Client: My target is a phage tail assembly protein from Arcobacteraceae, and my binder is an antibody Fv.

Target sequence: MSNTVKLKAKLDDVIIELEGELKVGGKPVSKIIMRQPLIKDIKLVNHIEDEIENNATLIANLTGHTVEEIESLPTHIFEALIEGLQSFQSSKEVMS

Starting design: VH: EVQLVESGGGLVQPGGSLRLSCAASGFSVSDSYIHWVRQAPGKGLEWVASILAVLDDTYYADSVKGRFTISADTSKNTAYLQMNSLRAEDTAVYYCARSNMYVYGAPFDYWGQGTLVTVSS VL: DIQMTQSPSSLSASVGDRVTITCRASQSVSFILAWYQQKPGKAPKLLIYSNTKLQSGVPSRFSGSRSGTDFTLTISSLQPEDFATYYCQQEYKGGIYTFGQGTKVEIK

Here is the predicted structure of the unmutated complex.
Amino acid sequence: MSNTVKLKAKLDDVIIELEGELKVGGKPVSKIIMRQPLIKDIKLVNHIEDEIENNATLIANLTGHTVEEIESLPTHIFEALIEGLQSFQSSKEVMS
Amino acid sequence: EVQLVESGGGLVQPGGSLRLSCAASGFSVSDSYIHWVRQAPGKGLEWVASILAVLDDTYYADSVKGRFTISADTSKNTAYLQMNSLRAEDTAVYYCARSNMYVYGAPFDYWGQGTLVTVSS
Amino acid sequence: DIQMTQSPSSLSASVGDRVTITCRASQSVSFILAWYQQKPGKAPKLLIYSNTKLQSGVPSRFSGSRSGTDFTLTISSLQPEDFATYYCQQEYKGGIYTFGQGTKVEIK
């Protein structure tokens, strides 16, 4: 029986640690936790054609914040969340 | 390691057809967007088509809409570009590339080496 | 649709020079813009994603920045291996991608 290369995904939350006093929805927040997306999470936003609205809505759903809260974040925090989304697809290096 | 390998290029007459393949390794095509980008001799890059196989979402440039069909076979981990009604202006090196399925508008992080399609009489 | 205008279309520079390439969007500003390097006979290679972030394995002499609708790729000290054509790219609504026309960098 021939082997195929198996791809492994490690399903960890992405955690963005916040320095200083950031408020989200009027509450102080020290970190934002983003769970692994499911296919249904992608389906819920797939109809949104605007890049920022699409990404912010997905992030909102994954973090338990509202879209308005996510869109009100400082841009460097929003960029970190985008990098967090990208990390969920990072290929594992070839398994040893 | 992530790799993409294109094949199926060649010489074809105007009005003819070719099918390009993009064989992926190191990741599943069902977990990515797959894109085709072409480059005419001496010219810049032109996006052609995209697919998100898991949702069967496809997108096409206006210049190829109705003539080209992008598809994927997840059991073979391969994407395809079926090119019909070929014209001389379709002459190009065709690259496949991938992007992250979770980031809308994500850049193309891995590219194949390209396959040459020449459309001439 | 969106047009991506790069300037200059070509330039010549010496090893060690600071090189700046600009990409300007015509209509809408995407939050995510990428820069690619393409050497003759080779496939494009991602350099910068999300305006300013270096792709893994890209030398730190490359940097990206944004001011309004202007996006800039900078090579702080040009090296012989940087002889290439550089492209900017962004997505426009509905899954459509647009590349700039390219900037050819030649080493004197």

How does the design sit on the target?

Consultant: All the structures and binding outcomes here are computed, not measured. Numbering runs sequentially along each chain, without an antibody scheme. Binder residues carry VH or VL, and the rest are the target's.

CDR-H3 lies against a largely helical surface. VH Y102 rests among P37, I42, L85, F88 and Q89, while VH V103 meets I82, L85 and Q86. VH N100 hydrogen-bonds to Q89 and the Q86 backbone, and VH Y104 lies against E51 and N54. CDR-H2 covers I39, K43 and N46. In the light chain, VL F31 contacts I52, F78 and E79, VL K53 forms a salt bridge with E83, and VL E91 sits near the similarly charged E51.

Client: Call the best design at any point the parent sequence. What does a round with VH N100F and VL G94A do?

Consultant: It ranks far worse, so neither substitution is kept. VH N100 bonds to Q86 and Q89, whereas VL G94 only grazes E49. Phenylalanine cannot make asparagine's side-chain hydrogen bonds, which is a plausible cause. However, the variant has no reliable pose, and the two effects cannot be separated.

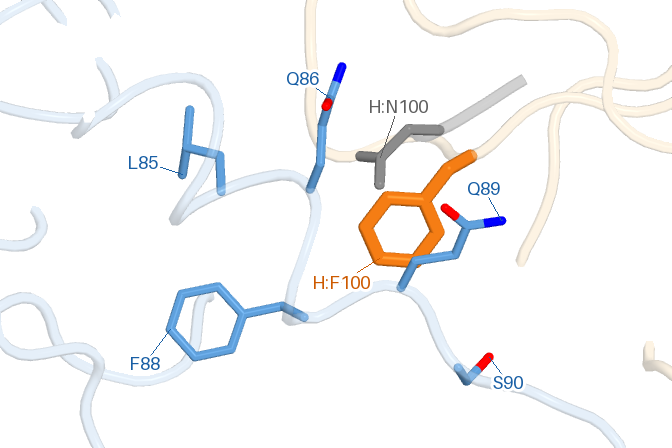
VH N100F near target Q86, F88 and Q89, with the old side chain gray, the new one orange and target residues blue. Each close-up shows one of several predicted models, with close polar atoms joined by dashes; the text counts only contacts that most of the models share.

Client: What about VH S32D, in CDR-H1?

Consultant: That is computed to be strongly unfavorable, and serine stays. It has only a glancing contact with Q89, and the aspartate variant cannot be placed with confidence. A charge may be poorly tolerated here, but the contacts don't explain so large a drop.

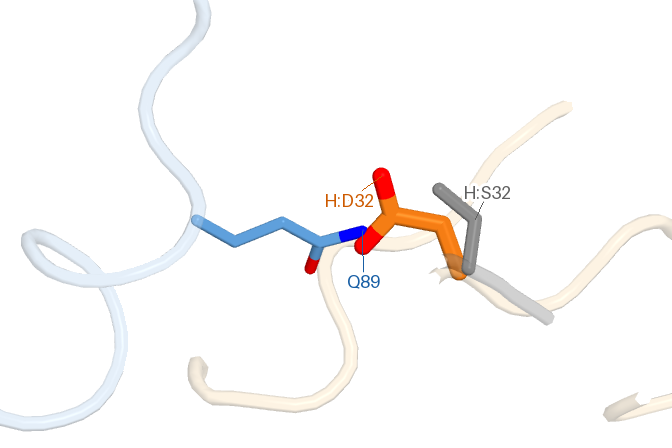
VH S32D, laid onto the earlier design's pose, beside target Q89.

Client: And VH G26R, VH Y104H and VL S50T together?

Consultant: The combination ranks better and becomes the parent sequence. VH H104 keeps the backbone hydrogen bond to N55, gives up tyrosine's packing against E51 and adds a hydrogen bond to N54. Where VL S50 merely brushes I82, threonine rests against E79 and bonds to Q86. VH position 26 has no consistent contact before or after, and VH Y102 loses its contact with Q89. The new polar contacts may explain the gain, though no single substitution can take the credit.

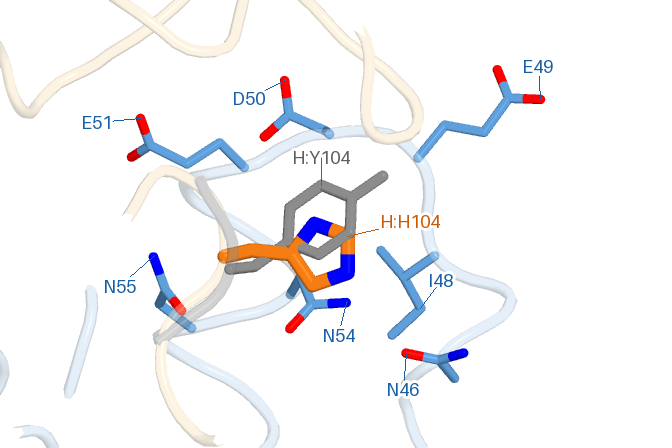
VH Y104H with target E51, N54 and N55 nearby.

Client: How does VH Y102W fare?

Consultant: It is computed to be favorable and is carried forward. Tryptophan retains tyrosine's contacts with P37, I42 and F88 and also reaches L38. Its larger ring probably fills this hydrophobic patch more completely, enough to outweigh the loss of the bond between VH H104 and N54.

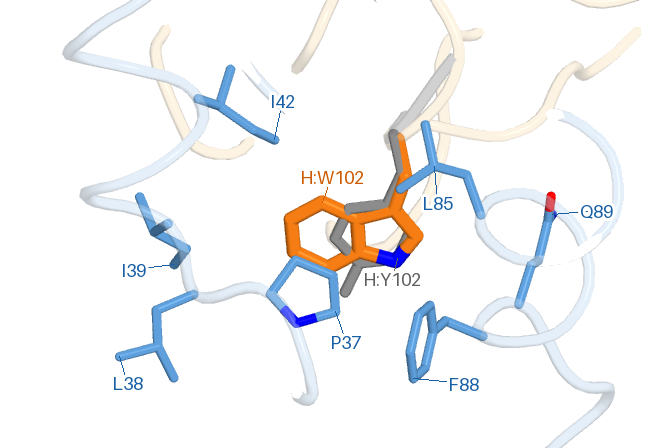
VH Y102W among target P37, L38, I42 and F88.

Client: What happens next door, with VH M101F?

Consultant: The design ranks worse, so methionine remains. Methionine contacts I42, and phenylalanine reaches both I39 and I42. Elsewhere VL Y49 gains contact with Q86, but VH L55 loses I42 and VH V103 loses I82. The rigid ring may win its extra contact at the expense of its neighbors' fit.

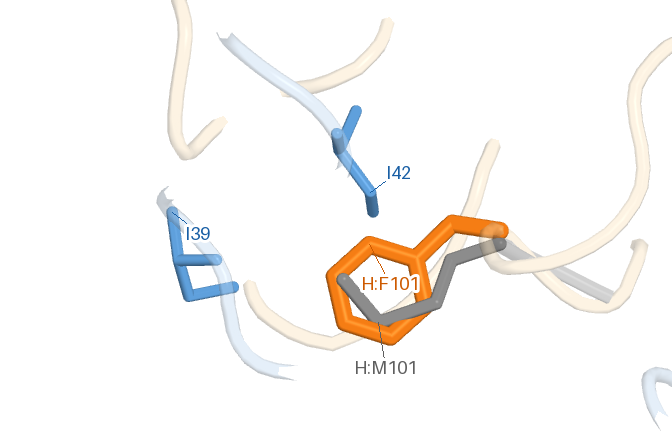
VH M101F beside target I39 and I42.

Client: What does VL V29G do in CDR-L1?

Consultant: The ranking is essentially unchanged, and the parent sequence stands. Valine makes no lasting target contact, and glycine only skims D50 and I52. VL F31 picks up I82, without evident benefit.

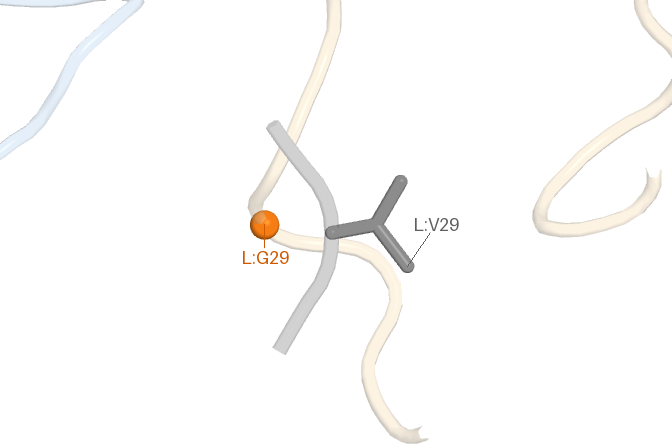
VL V29G, with no target residue close enough to be drawn.

Client: Suppose VH V103T is paired with VL K93D?

Consultant: That pair is computed to be unfavorable and is dropped. VH V103 lies against I82, L85 and Q86, but threonine keeps only Q86. It is close to valine in size, so its hydroxyl may be what suits this greasy surface poorly. VL position 93 hardly reaches E49 in either form, although an aspartate near that glutamate could also contribute.

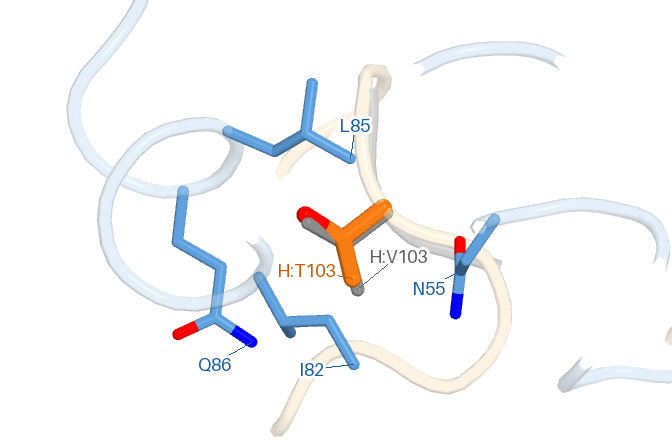
VH V103T facing target I82, L85 and Q86.

Client: What about VH R26G with VH W102L?

Consultant: This round ranks far worse, and both are discarded. In the parent sequence, VH R26 now rests against V94, which glycine scarcely reaches. Leucine at VH 102 keeps P37, I42 and F88 but trades L38 for L85. VH L55 also loses I42, while VL F31 gains I82. The patch may need a broad aromatic surface as well as hydrophobicity, though the missing arginine could share the blame.

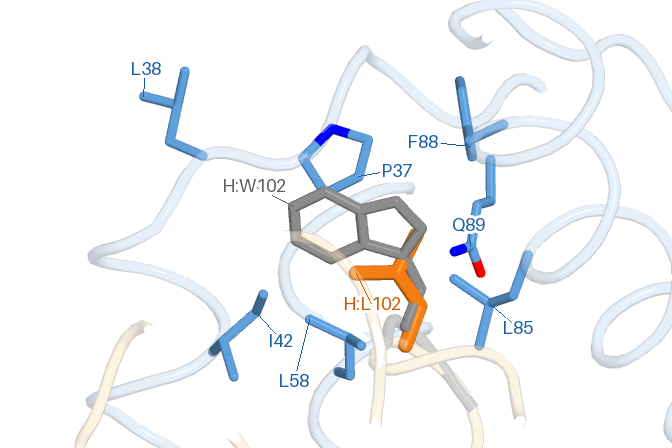
VH W102L among target P37, L38, I42, L85 and F88.

Client: And if VH R26G comes with VH P107Y instead?

Consultant: The result ranks worse and is not kept. VH position 26 again loses its packing against V94, and the glycine just brushes K92. Tyrosine at VH 107 lies against Q86 and hydrogen-bonds to it, where proline makes only faint contact. That gain apparently cannot offset losing the arginine, proline's restraint on the loop, or both.

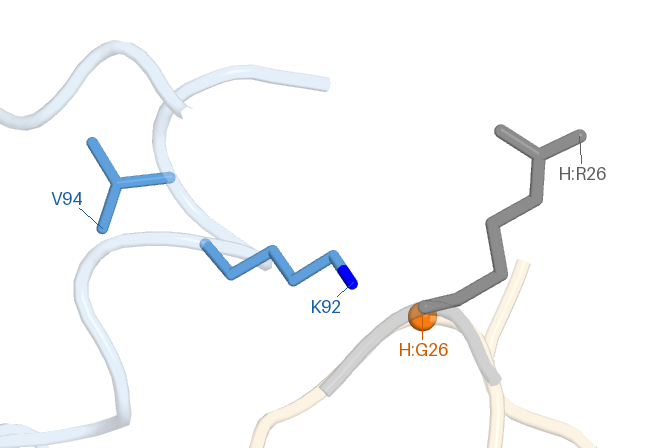
VH R26G near target K92 and V94.

Client: How does VH S99N come out?

Consultant: It is computed to be unfavorable, so serine is retained. Serine grazes Q89, and asparagine has no stable target contact. Although VL Y49 gains Q86, packing is lost between VH L55 and I42, VH N100 and Q86, and VH V103 and I82. This suggests that the larger side chain shifts CDR-H3 and its surroundings.

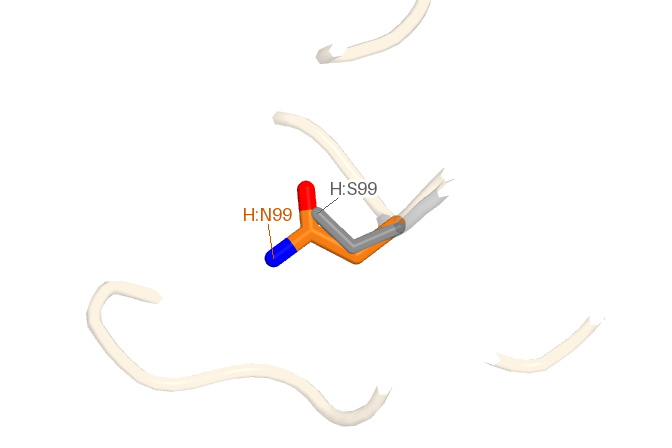
VH S99N, with no target residue near enough to appear.

Client: What is the effect of VH H104R?

Consultant: Arginine ranks better and joins the parent sequence. It preserves histidine's packing against E51 and N54 and the backbone bond to N55, and adds a hydrogen bond to the I48 backbone. VL I32 loses its packing against E51, but the close approach of VL E91 to E51 disappears too. A long, positive side chain plausibly suits this spot by reaching a backbone carbonyl and easing the repulsion between acids.

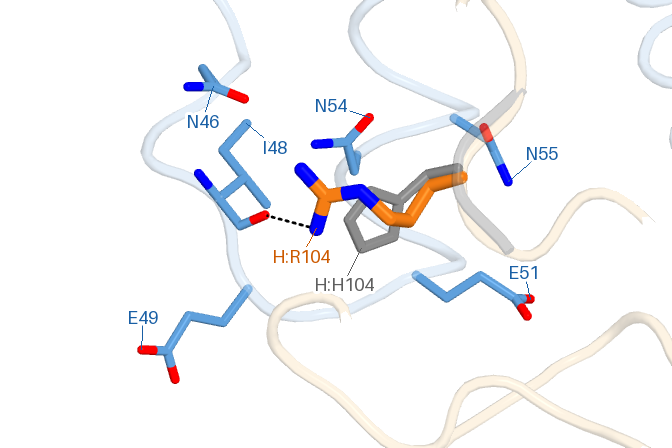
VH H104R beside target I48, E51, N54 and N55.

Client: And VH R98V, at the base of CDR-H3?

Consultant: It ranks about level and is not adopted. Arginine has a marginal contact with S91, and valine has no persistent one. VL T50 loses its bond to Q86, with little apparent cost.

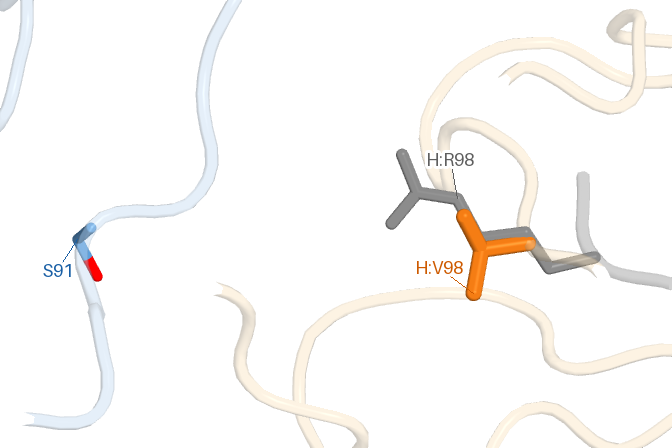
VH R98V near target S91.

Client: What does VH D57R do in CDR-H2?

Consultant: The computed effect is neutral, leaving the parent sequence as it is. Aspartate hydrogen-bonds to N46, whereas arginine leans against it. VH L55 gains N46 and VH M101 loses I42. Since reversing the charge matters so little, this position probably has no strong need for an acid.

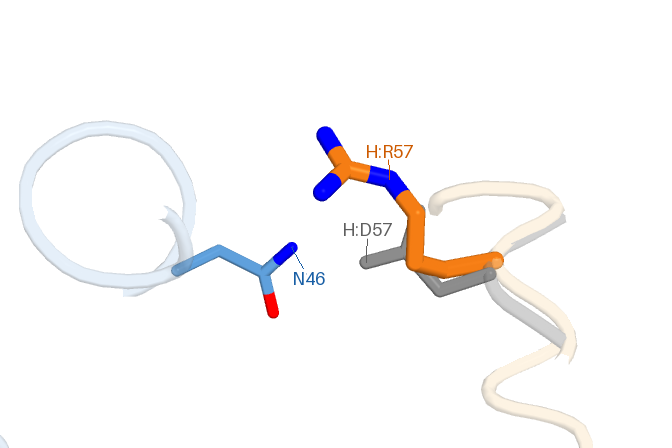
VH D57R next to target N46.

Client: How about VH R104P with VL F31Y?

Consultant: Together they are computed to be strongly unfavorable, and neither goes forward. Proline loses the bonds to I48 and N55 and keeps only fleeting contact with E51, N54 and N55, while VL E91 is again close to E51. VL Y31 still meets I52, F78 and E79, but exchanges T75 for I82 and loses its backbone bond to E51. Proline has neither a charge nor a backbone NH, making it a likely culprit, though the tyrosine may contribute.

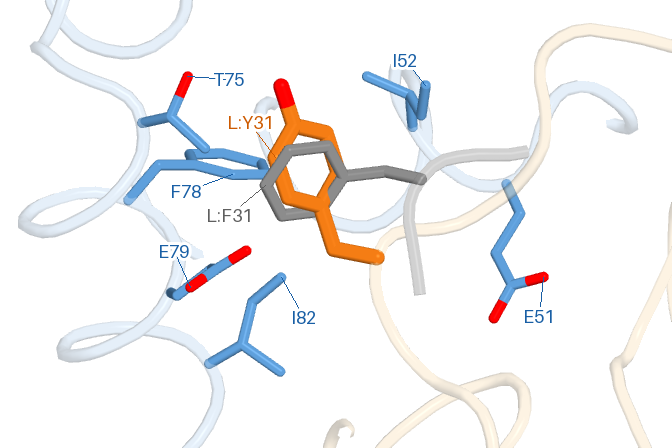
VL F31Y among target E51, I52, F78 and E79.

Client: What comes of VH V54E plus VL G94Q?

Consultant: That round ranks worse, so both are set aside. VL Q94 keeps glycine's backbone bond with E49, packs against that residue and adds hydrogen bonds to N46. VH position 54 contacts I39 either way, but now puts a charge against a hydrophobic side chain. VL E91 also comes close to E51 again. Those costs may outweigh the added bonds.

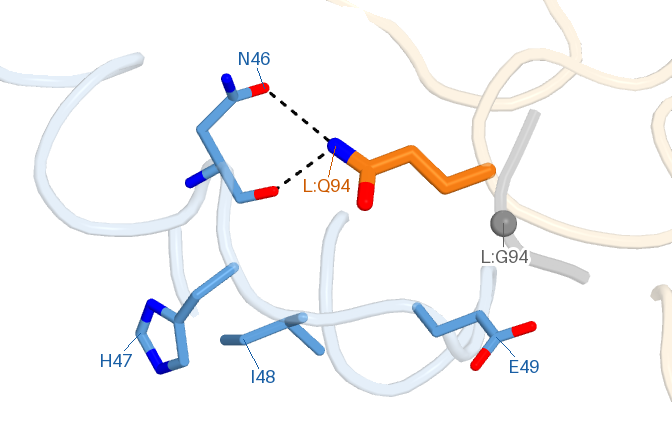
VL G94Q beside target N46 and E49.

Client: And VH D57S with the framework substitution VL Y49S?

Consultant: This pair ranks better and forms the new parent sequence. Each serine preserves a hydrogen bond, VH S57 to N46 and VL S49 to E83. Tyrosine's packing against E83 and Q86 is gone, and VH M101 loses I42. In return, VH L55 meets N46, VL I32 regains E51 and VL T52 bonds to E79. Smaller side chains may let nearby loops settle closer, but neither substitution is seen alone.

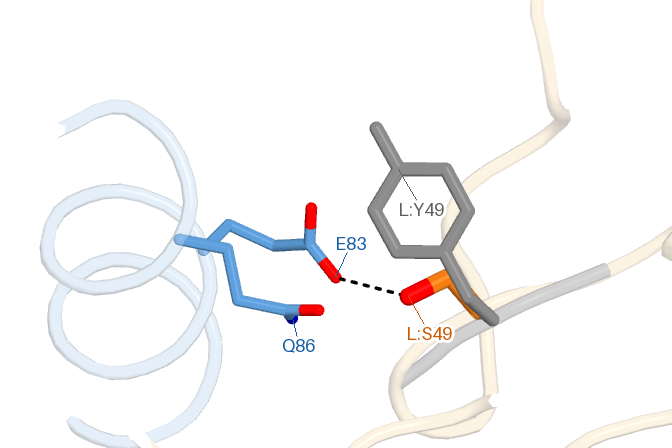
VL Y49S near target E83 and Q86.

Client: What about VH L55D with VH V103Y?

Consultant: The variant ranks far worse and is rejected. VH L55 spans I42, K43 and N46, while aspartate offers just a hydrogen bond to N46. VH Y103 keeps L85 and Q86, adding I82 and a bond to Q86. VH N100 gains Q89 and VH M101 regains I42, but the bonds from VL T50 to Q86 and VL T52 to E79 vanish. Lost hydrophobic cover, crowding by the tyrosine, or both could be responsible.

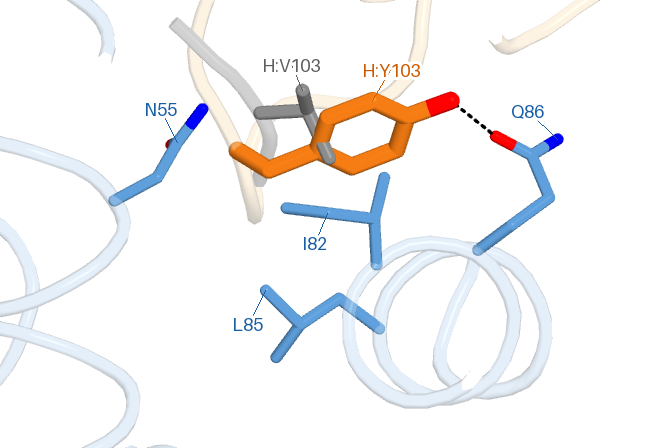
VH V103Y facing target I82, L85 and Q86.

Client: Which design is best overall?

Consultant: It carries VH G26R, D57S, Y102W and Y104R, together with VL Y49S and S50T. It ranks far better than the start, and its interface is predicted with confidence.

Final design: VH: EVQLVESGGGLVQPGGSLRLSCAASRFSVSDSYIHWVRQAPGKGLEWVASILAVLDSTYYADSVKGRFTISADTSKNTAYLQMNSLRAEDTAVYYCARSNMWVRGAPFDYWGQGTLVTVSS VL: DIQMTQSPSSLSASVGDRVTITCRASQSVSFILAWYQQKPGKAPKLLISTNTKLQSGVPSRFSGSRSGTDFTLTISSLQPEDFATYYCQQEYKGGIYTFGQGTKVEIK

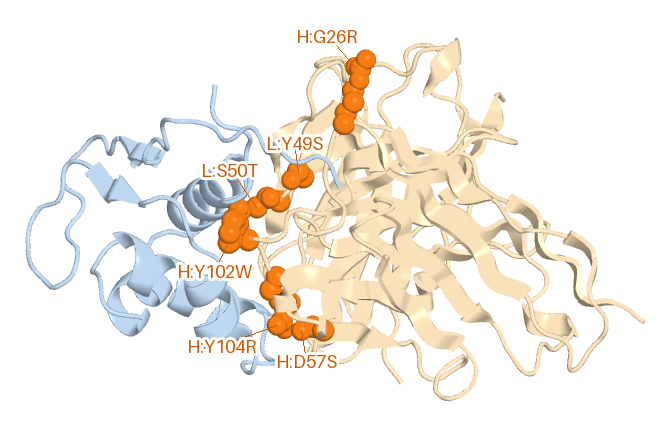
The final complex, with the target pale blue, the binder pale orange and side chains that differ from the start as orange spheres.

Client: So what does this target want from a binder?

Consultant: The predictions favor a hydrophobic center with polar contacts around it. The clearest preferences, each seen as a lone substitution, are tryptophan at VH 102, against P37, L38, I42 and F88, and arginine at VH 104, beside E51 and reaching the target backbone.

Combined substitutions suggest, less firmly, keeping aliphatic side chains at VH 54, 55 and 103, asparagine at VH 100 for Q86, arginine at VH 26 and phenylalanine at VL 31. Small hydroxyl-bearing residues appear to suit VH 57, facing N46, and VL 49 and 50, along the helix carrying E79, E83 and Q86.

The predictions disfavor aspartate at VH 32, asparagine at VH 99 and phenylalanine at VH 101, and probably also proline at VH 104 and acids facing I39 or I42. An added contact is not enough by itself, since several designs gain one locally yet rank worse as other contacts are lost.